# Paired replacements in an antibody Fv modelled against a Bacillota HMA domain

The surface covered by the binder consisted of acidic loops and neighbouring stretches of helix and strand on an HMA domain-containing protein from Bacillota. The binder was an antibody Fv. All structures and outcomes reflect a computational model's assessment of the interface, and none was measured in a laboratory.

Target sequence: MKKTCNIEVDCAVCAMKCEEAIKKVEGVKDCKINFIAQKMTVEADDYAAVSKNILKAAKKVEPDFEIED

Starting Fv: VH: EVQLVESGGGLVKPGGSLRLSCAASGYTFGNYQMHWVRQAPGKGLEWIGYIRSVRGKTHYNEKFKTRFTISVDKAKNSAYLQMNSLRAEDTAVYYCTRYEMIPSIREYWGQGTLVTVSS VL: DIQMTQSPSSLSASVGDRVTITCRASEDVYGRLAWYQQKPGKVPKLLIYDASILQTGVPSRFSGTGSGTDYTLTISSLQPEDVATYFCQQYFRKRKTFGQGTKLEIK

Predicted structure:
Amino acid sequence: MKKTCNIEVDCAVCAMKCEEAIKKVEGVKDCKINFIAQKMTVEADDYAAVSKNILKAAKKVEPDFEIED
Amino acid sequence: EVQLVESGGGLVKPGGSLRLSCAASGYTFGNYQMHWVRQAPGKGLEWIGYIRSVRGKTHYNEKFKTRFTISVDKAKNSAYLQMNSLRAEDTAVYYCTRYEMIPSIREYWGQGTLVTVSS
Amino acid sequence: DIQMTQSPSSLSASVGDRVTITCRASEDVYGRLAWYQQKPGKVPKLLIYDASILQTGVPSRFSGTGSGTDYTLTISSLQPEDVATYFCQQYFRKRKTFGQGTKLEIK
Repeated sequence: MKKTCNIEVDCAVCAMKCEEAIKKVEGVKDCKINFIAQKMTVEADDYAAVSKNILKAAKKVEPDFEIED
Repeated sequence: EVQLVESGGGLVKPGGSLRLSCAASGYTFGNYQMHWVRQAPGKGLEWIGYIRSVRGKTHYNEKFKTRFTISVDKAKNSAYLQMNSLRAEDTAVYYCTRYEMIPSIREYWGQGTLVTVSS
Repeated sequence: DIQMTQSPSSLSASVGDRVTITCRASEDVYGRLAWYQQKPGKVPKLLIYDASILQTGVPSRFSGTGSGTDYTLTISSLQPEDVATYFCQQYFRKRKTFGQGTKLEIK
């Protein structure tokens, strides 16, 4: 199951670091961040179960990372 | 290179409103931020807020959030600062700045437009 | 919002001197700190971002250090063209705050 979110991230290198950190979250199969569009696509069986850990992992490498509602 | 030109400054009475414009030229579409910063005569810099080019999301200094609104018109390649309920302490040079998010930071400043709030 | 306090408010130094300016945040800004130079009658110019990264075209005599709440701008050998007001700015949490500025003059 793929879920696409709107995000805010301020640099391309920061976006790449967030992408790699999110891929390591338990329950996440893949993560792709489109920096120009400010969108993140996550592949996971249960996105709701992992969504808080996704944000936590991203903020650990980039404290300004945000997921828009 | 990108150039920014502010306009719309002038004399306004307390309680009045004013809309500043920031026209950008020499630029392509992308992921950027347009900021407004002001400087009272002889004083320091004060950040007002910004709007992201992507989806138009805004972030404000809490001091200004209720009176000032930032917007963009992508078709005109322009950003705006709507200022309401102006006070004497709002007298300043108002700058727009553009922040581009590429491997190295590129930051562009306009030359500013003077706003004077006086009876 | 995060408050930024600069020290000193002004200073006077001789050409060739080592100059330091400090900036203290009211809370941790996680290295999201920039230094700006504003020469008389000019618009501000970015010198340093992310606490220590020198912007392209900025002379190597400028350097930045710091972490947490405490940050320092250093000019290793002051030059006449460095007469300016210097501002720190934090940009943590999408909201920015400038310090009050430090006016640097040559003796």

Binder residues are marked HC (heavy chain) or LC (light chain), and unmarked residues belong to the target. Numbering is sequential along each chain and follows no antibody scheme. Each mutant was built on and compared with the current lead, initially the starting Fv.

## HC arginine 52 to asparagine and LC phenylalanine 92 to leucine

These replacements were judged a large loss for predicted binding. HC Arg52, in CDR-H2, had formed salt bridges with Glu8 and Asp10 and rested against Gln38, while LC Phe92, in CDR-L3, had lain against Pro63 and Asp64. The mutant could not be placed reliably on the target. Losing either the charge or the ring could have been responsible.

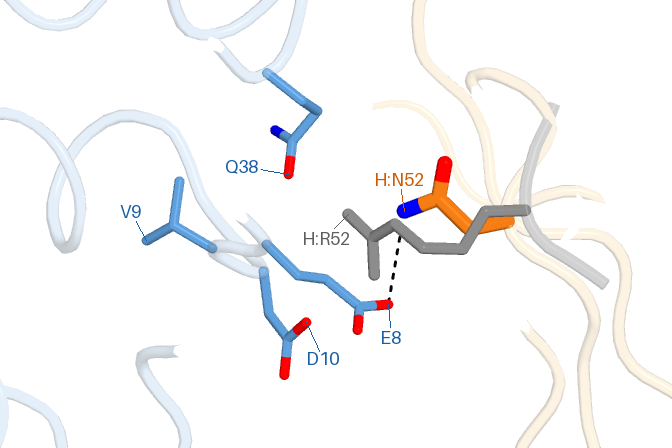
HC arginine 52 to asparagine beside Glu8, Val9, Asp10 and Gln38, with the old side chain gray, the new one orange and target residues blue, as in all close-ups. In every panel, a dashed line is a polar contact in that particular model; a bond that most other predictions lack is treated as absent in the text.

## LC phenylalanine 92 to tryptophan and LC arginine 93 to valine

The mutant carrying LC Trp92 and LC Val93 showed diminished binding in the model. The binder shifted, and the larger ring met Lys59 instead of Pro63 and Asp64. LC Val93 lacked its predecessor's backbone hydrogen bond to Asp64. New hydrogen bonds from CDR-H1 apparently did not offset the salt bridges that HC Arg52 and HC Lys57 lost with Glu8.

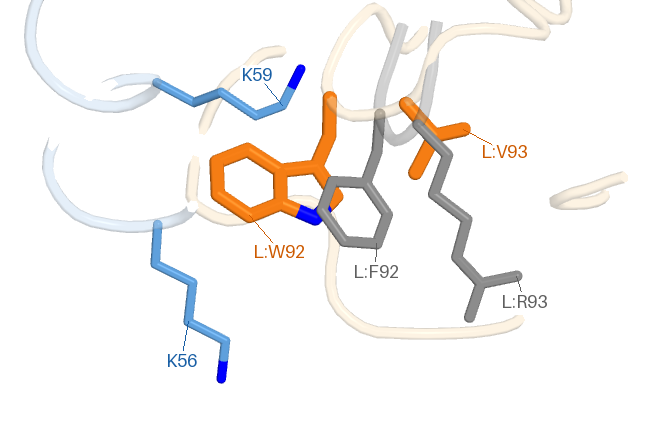
LC phenylalanine 92 to tryptophan and LC arginine 93 to valine near Lys56 and Lys59, with the old binder laid onto the new pose.

## HC tyrosine 50 to tryptophan and LC tyrosine 91 to isoleucine

When HC Trp50 and LC Ile91 were introduced, the predicted complex was weaker. The tyrosines had only grazed Glu8 and Asp64, respectively, and their successors also made marginal contact. Elsewhere, LC Arg32 lost its salt bridge with Glu62, while others formed with Asp64 and Glu66. These mixed changes offered no clear explanation.

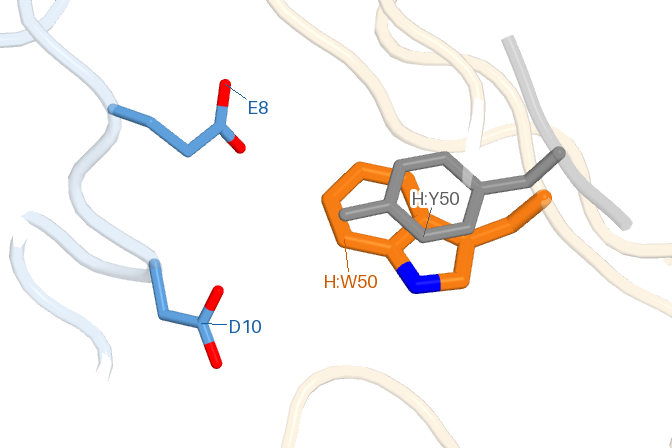
HC tyrosine 50 to tryptophan near Glu8 and Asp10.

## LC tyrosine 30 to arginine and LC lysine 94 to arginine

With these arginines, predicted affinity increased, and the mutant became the current lead. In CDR-L1, LC Tyr30 had only brushed Pro63, whereas LC Arg30 hydrogen-bonded to the Val61 backbone. LC Lys94 had formed a salt bridge with Asp10; LC Arg94 paired with Glu8, Asp10 and Glu66 and retained the bond to the Asp64 backbone. Arginine's broad, charged tip plausibly suited both carboxylates and backbone carbonyls, although neither replacement was tested alone.

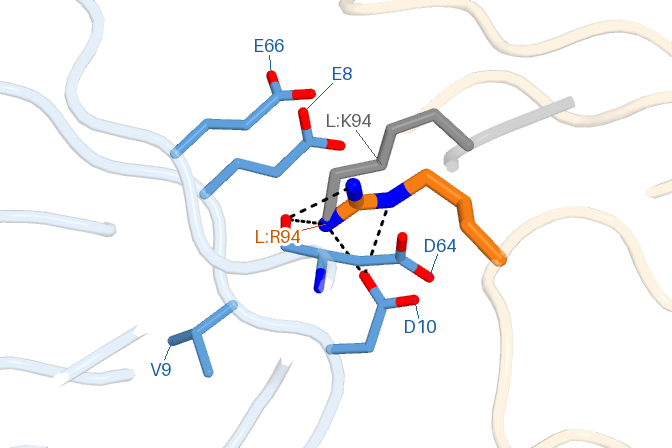
LC lysine 94 to arginine among Glu8, Val9, Asp10, Asp64 and Glu66.

## HC methionine 101 to asparagine and LC arginine 95 to proline

Modelled binding with this pair improved, making it the current lead. HC Asn101, in CDR-H3, preserved methionine's contact with Cys11 and its backbone-to-backbone hydrogen bond with Ala12. LC position 95 had no stable target contact before or after. HC Gln33 and HC Tyr50 gained hydrogen bonds to Glu8, while HC Tyr50 and HC Arg52 lost bonds to Asp10. The benefit may have been indirect, perhaps through proline restricting CDR-L3.

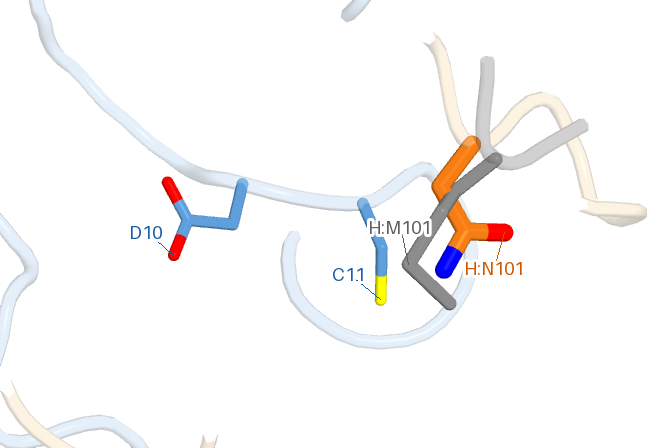
HC methionine 101 to asparagine beside Asp10 and Cys11.

## HC tyrosine 99 to phenylalanine and LC arginine 93 to glycine

These mutations severely compromised predicted affinity. HC position 99 only skimmed Asp10 with either ring. LC Arg93 had rested on Pro63, which glycine scarcely reached. The hydrogen bonds from HC Asn101 to Ala12 and LC Arg30 to Val61 also disappeared, suggesting a disturbance beyond the replaced residues.

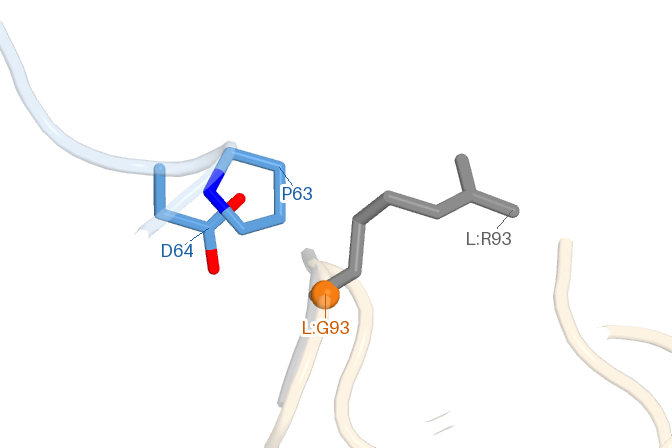
LC arginine 93 to glycine near Pro63 and Asp64.

## HC arginine 52 to tyrosine and LC arginine 94 to histidine

This pair amounted to a major loss for computed binding. HC Arg52 had paired with Glu8 and hydrogen-bonded to the Val9 backbone, while LC Arg94 had held Asp64 and Glu66. No dependable binding arrangement emerged. Tyrosine and a largely neutral histidine probably could not replace the arginines' reach and charge against the acidic loops.

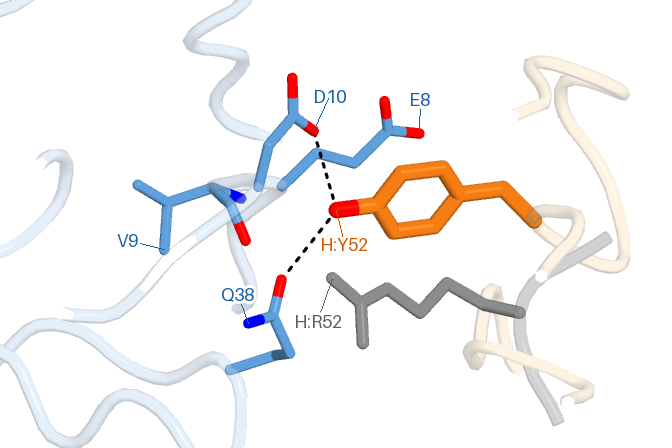
HC arginine 52 to tyrosine near Glu8, Val9, Asp10 and Gln38.

## HC tyrosine 50 to phenylalanine and LC arginine 93 to tyrosine

In the mutant bearing HC Phe50 and LC Tyr93, predicted binding was greatly diminished. HC Tyr50 had leaned on Glu8 and hydrogen-bonded to it, and LC Arg93 had contacted Pro63. The mutant's position was too uncertain to assign contacts. Removing a hydroxyl and a positive charge may have left the nearby carboxylates less well partnered.

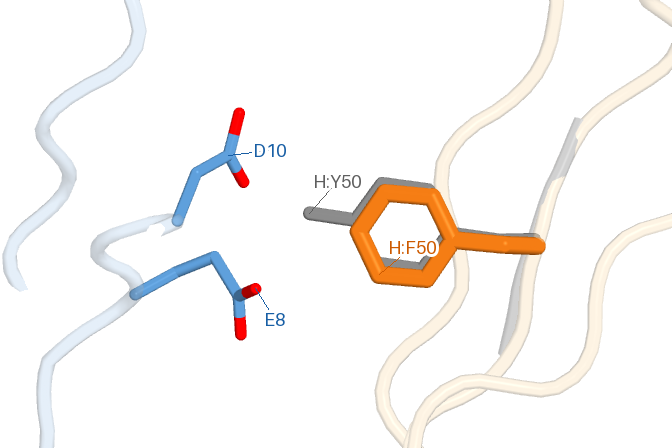
HC tyrosine 50 to phenylalanine near Glu8 and Asp10, with the mutant laid onto the earlier design's pose.

## LC phenylalanine 92 to leucine and LC arginine 94 to aspartate

Once LC Leu92 and LC Asp94 were introduced, the modelled complex was far weaker. The replacements removed the ring against Pro63 and reversed the charge facing Asp64 and Glu66. Repulsion was a likely contributor, but the model could not settle on a placement, and leucine had also appeared in an earlier unfavorable pair.

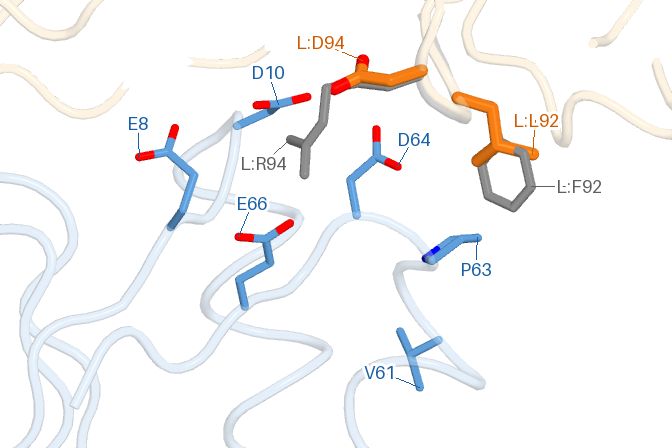
LC phenylalanine 92 to leucine and LC arginine 94 to aspartate near Glu8, Asp10, Pro63, Asp64 and Glu66, with the mutant laid onto the earlier design's pose.

## LC arginine 32 to lysine and LC tyrosine 91 to aspartate

After these replacements, expected affinity stayed about level, and the current lead was retained. LC Lys32 gave up arginine's salt bridge with Glu62 and merely grazed Cys11 and Cys14. LC Asp91 put a negative charge near Asp10, which tyrosine had only brushed, and HC Gln33 lost its bond to Glu8. The contacts did not explain this tolerance, but the Glu62 bridge appeared dispensable here.

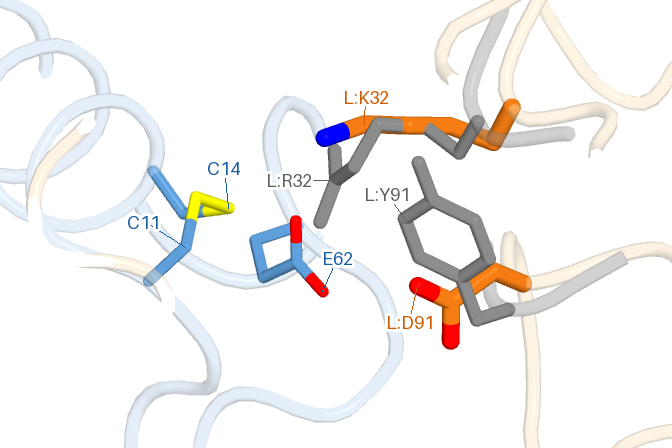
LC arginine 32 to lysine and LC tyrosine 91 to aspartate near Cys11, Cys14 and Glu62.

## LC arginine 32 to histidine and LC phenylalanine 92 to proline

Predicted binding with this combination worsened sharply. LC His32 lay against Cys11 instead of pairing with Glu62, and LC Pro92 lost the contact with Pro63. The bond from HC Asn101 to Ala12 also vanished. Because loss of the Glu62 bridge had been tolerated before, the missing ring or proline's backbone constraint seemed the likelier cause.

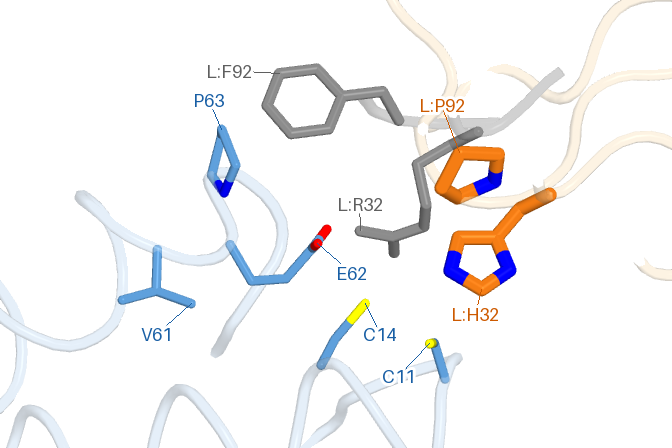
LC arginine 32 to histidine and LC phenylalanine 92 to proline near Cys11, Cys14, Val61, Glu62 and Pro63.

## HC arginine 52 to valine and HC arginine 55 to threonine

These CDR-H2 mutations cut predicted affinity substantially. HC Val52 still touched Gln38 but lacked arginine's bonds to Glu8 and Val9. HC Thr55 kept neither the contact with Asn6 nor the salt bridge with Glu68. HC Lys57 picked up both glutamates, but apparently could not compensate for the two long, charged side chains.

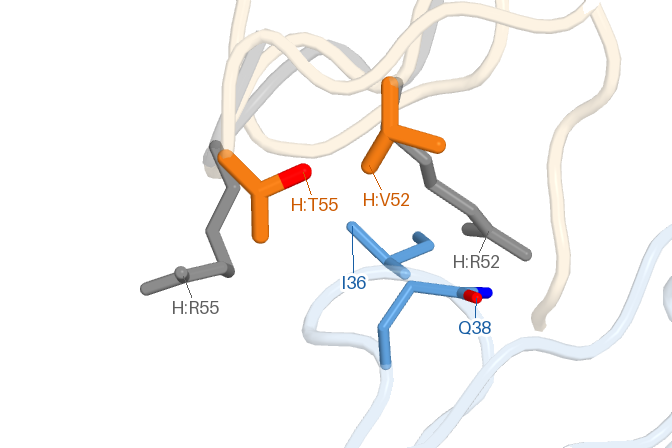
HC arginine 52 to valine and HC arginine 55 to threonine near Ile36 and Gln38, with the old binder laid onto the new pose.

## HC tyrosine 50 to lysine and HC lysine 57 to valine

The model counted these replacements as a loss for binding. HC Lys50 exchanged tyrosine's hydrogen bond and close fit with Glu8 for salt bridges with Glu8 and Asp10. HC Val57 hardly reached Glu68, on which lysine had rested, and HC Gln33 lost its bond to Glu8. Added charge pairing was thus insufficient, possibly because the tyrosine ring helped organize this site.

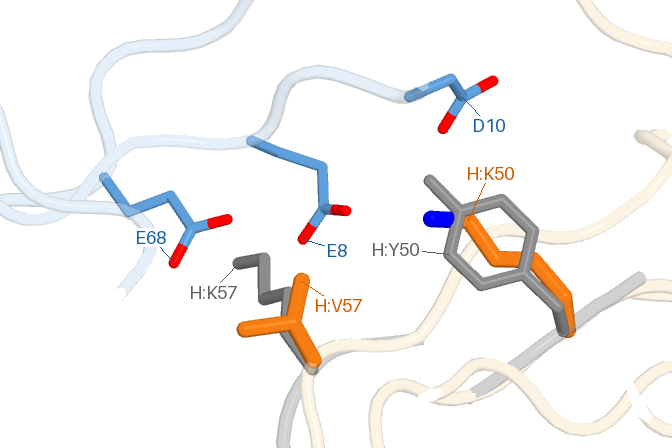
HC tyrosine 50 to lysine and HC lysine 57 to valine near Glu8, Asp10 and Glu68.

## HC lysine 57 to valine and LC lysine 96 to arginine

The mutant with HC Val57 and LC Arg96 showed enhanced predicted binding and became the current lead. Valine maintained the contact with Glu68. LC Lys96 had made no lasting target contact, whereas arginine formed a salt bridge with Asp10, a plausible source of the gain. The presence of HC Val57 in both mutants also pointed to HC Lys50 as the preceding one's liability, although neither was isolated.

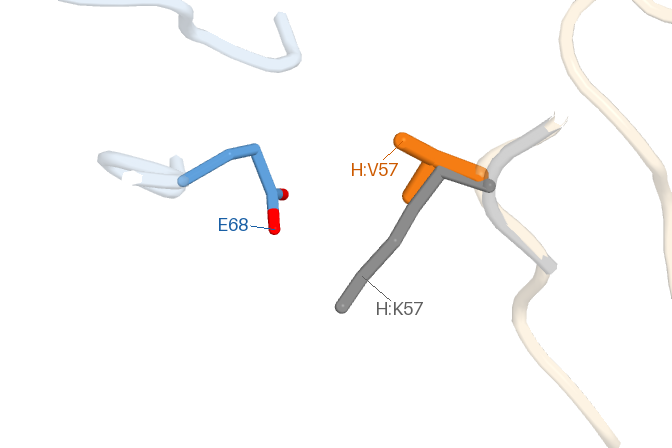
HC lysine 57 to valine beside Glu68.

## HC glycine 56 to serine and HC isoleucine 102 to glycine

With HC Ser56 and HC Gly102 in place, the computed complex was weaker. HC position 56 made no consistent target contact in either form. HC Ile102 had nestled against Phe35 and Ile36, and glycine abolished that contact. Uncovering this hydrophobic patch was the most direct explanation, though nearby hydrogen bonds also rearranged.

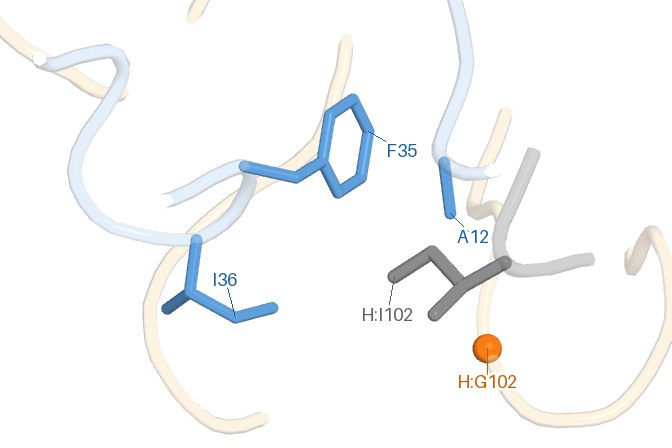
HC isoleucine 102 to glycine near Ala12, Phe35 and Ile36.

## HC glycine 30 to aspartate and HC arginine 106 to lysine

Following these replacements, predicted affinity decreased. Neither position, in CDR-H1 and CDR-H3 respectively, engaged the target steadily before or after, so contacts did not explain the result. An altered loop shape or added negative charge near an acidic target remained possibilities.

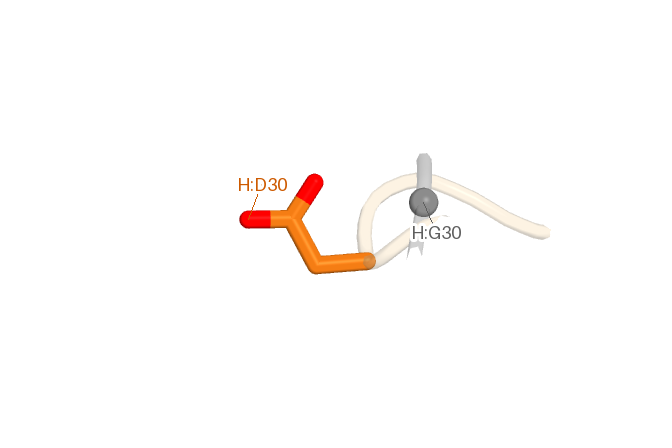
HC glycine 30 to aspartate, with no target residue close enough to be drawn.

## HC arginine 52 to leucine and HC tyrosine 99 to phenylalanine

Modelled binding with this pair worsened greatly. HC Leu52 stayed against Gln38 but lost arginine's polar bonds to Glu8, Val9 and Gln38. HC Tyr99 had hydrogen-bonded to Asp10 in the current lead, whereas phenylalanine made no stable contact. HC Gln33 and HC Tyr50 also released Glu8, suggesting that these polar interactions supported one another.

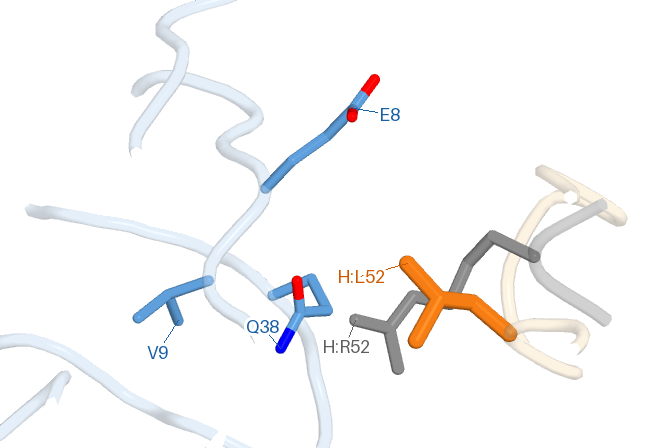
HC arginine 52 to leucine near Glu8, Val9 and Gln38.

## HC arginine 52 to glutamate and LC arginine 32 to glycine

These mutations heavily compromised expected affinity, and no trustworthy placement was obtained. Glutamate reversed the charge that had paired with Glu8, while glycine removed the side chain that had bridged Asp10 and Glu62. Repulsion and lost charge pairing probably both contributed.

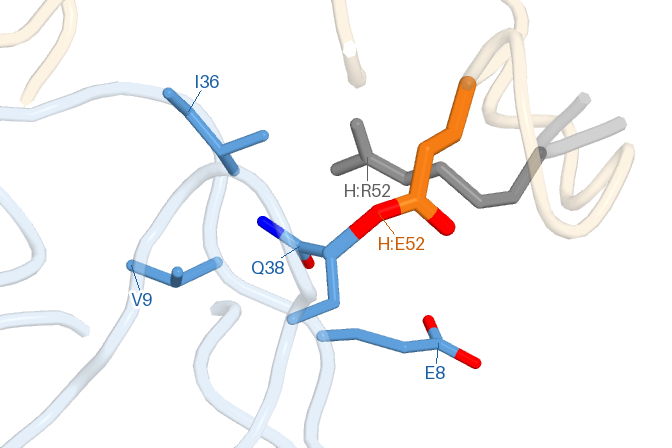
HC arginine 52 to glutamate near Glu8, Val9, Ile36 and Gln38.

## The resulting Fv and the target's preferences

The best design overall carried HC lysine 57 to valine, HC methionine 101 to asparagine, LC tyrosine 30 to arginine, LC lysine 94 to arginine, LC arginine 95 to proline and LC lysine 96 to arginine. Its interface was modelled with confidence, and its predicted binding was far better than that of the starting Fv.

Final Fv: VH: EVQLVESGGGLVKPGGSLRLSCAASGYTFGNYQMHWVRQAPGKGLEWIGYIRSVRGVTHYNEKFKTRFTISVDKAKNSAYLQMNSLRAEDTAVYYCTRYENIPSIREYWGQGTLVTVSS VL: DIQMTQSPSSLSASVGDRVTITCRASEDVRGRLAWYQQKPGKVPKLLIYDASILQTGVPSRFSGTGSGTDYTLTISSLQPEDVATYFCQQYFRRPRTFGQGTKLEIK

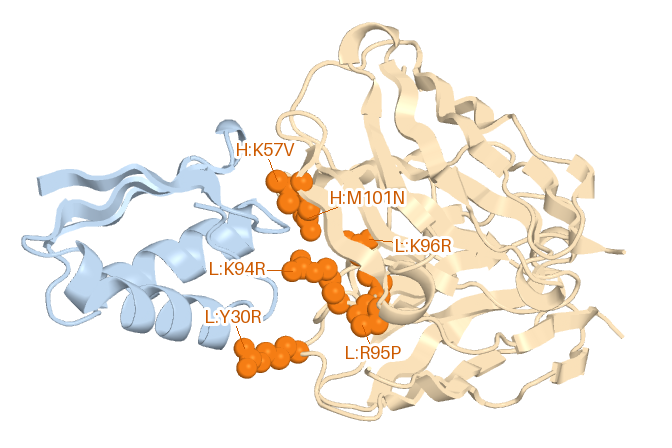
The whole final complex, with the target pale blue, the binder pale orange and side chains differing from the start as orange spheres.

The predictions favored arginines facing the acidic loops: HC Arg52 at Glu8, LC Arg94 at Asp64 and Glu66, and LC Arg96 at Asp10, with LC Arg30 reaching the backbone of Lys60 and Val61. Hydrogen bonds from HC Gln33, HC Tyr50 and HC Tyr99 completed the network around Glu8 and Asp10. The favored close contacts were a hydrophobic HC Ile102 against Phe35 and Ile36, an aromatic LC Phe92 and a long LC Arg93 against Pro63, and HC Asn101 along Cys11 and Ala12.

The predictions disfavored neutral or acidic residues at HC 52 and LC 94, loss of the tyrosines at HC 50 and HC 99, glycine at HC 102, and every replacement tried at LC 92 and LC 93. Because all replacements came in pairs, these individual assignments remained inferences. Positive charge alone was not enough: lysine at HC 50 accompanied weaker predicted binding despite new salt bridges, and HC 57 did without a charge. The model favored charge in particular places, supported by tyrosine hydrogen bonds and hydrophobic contact.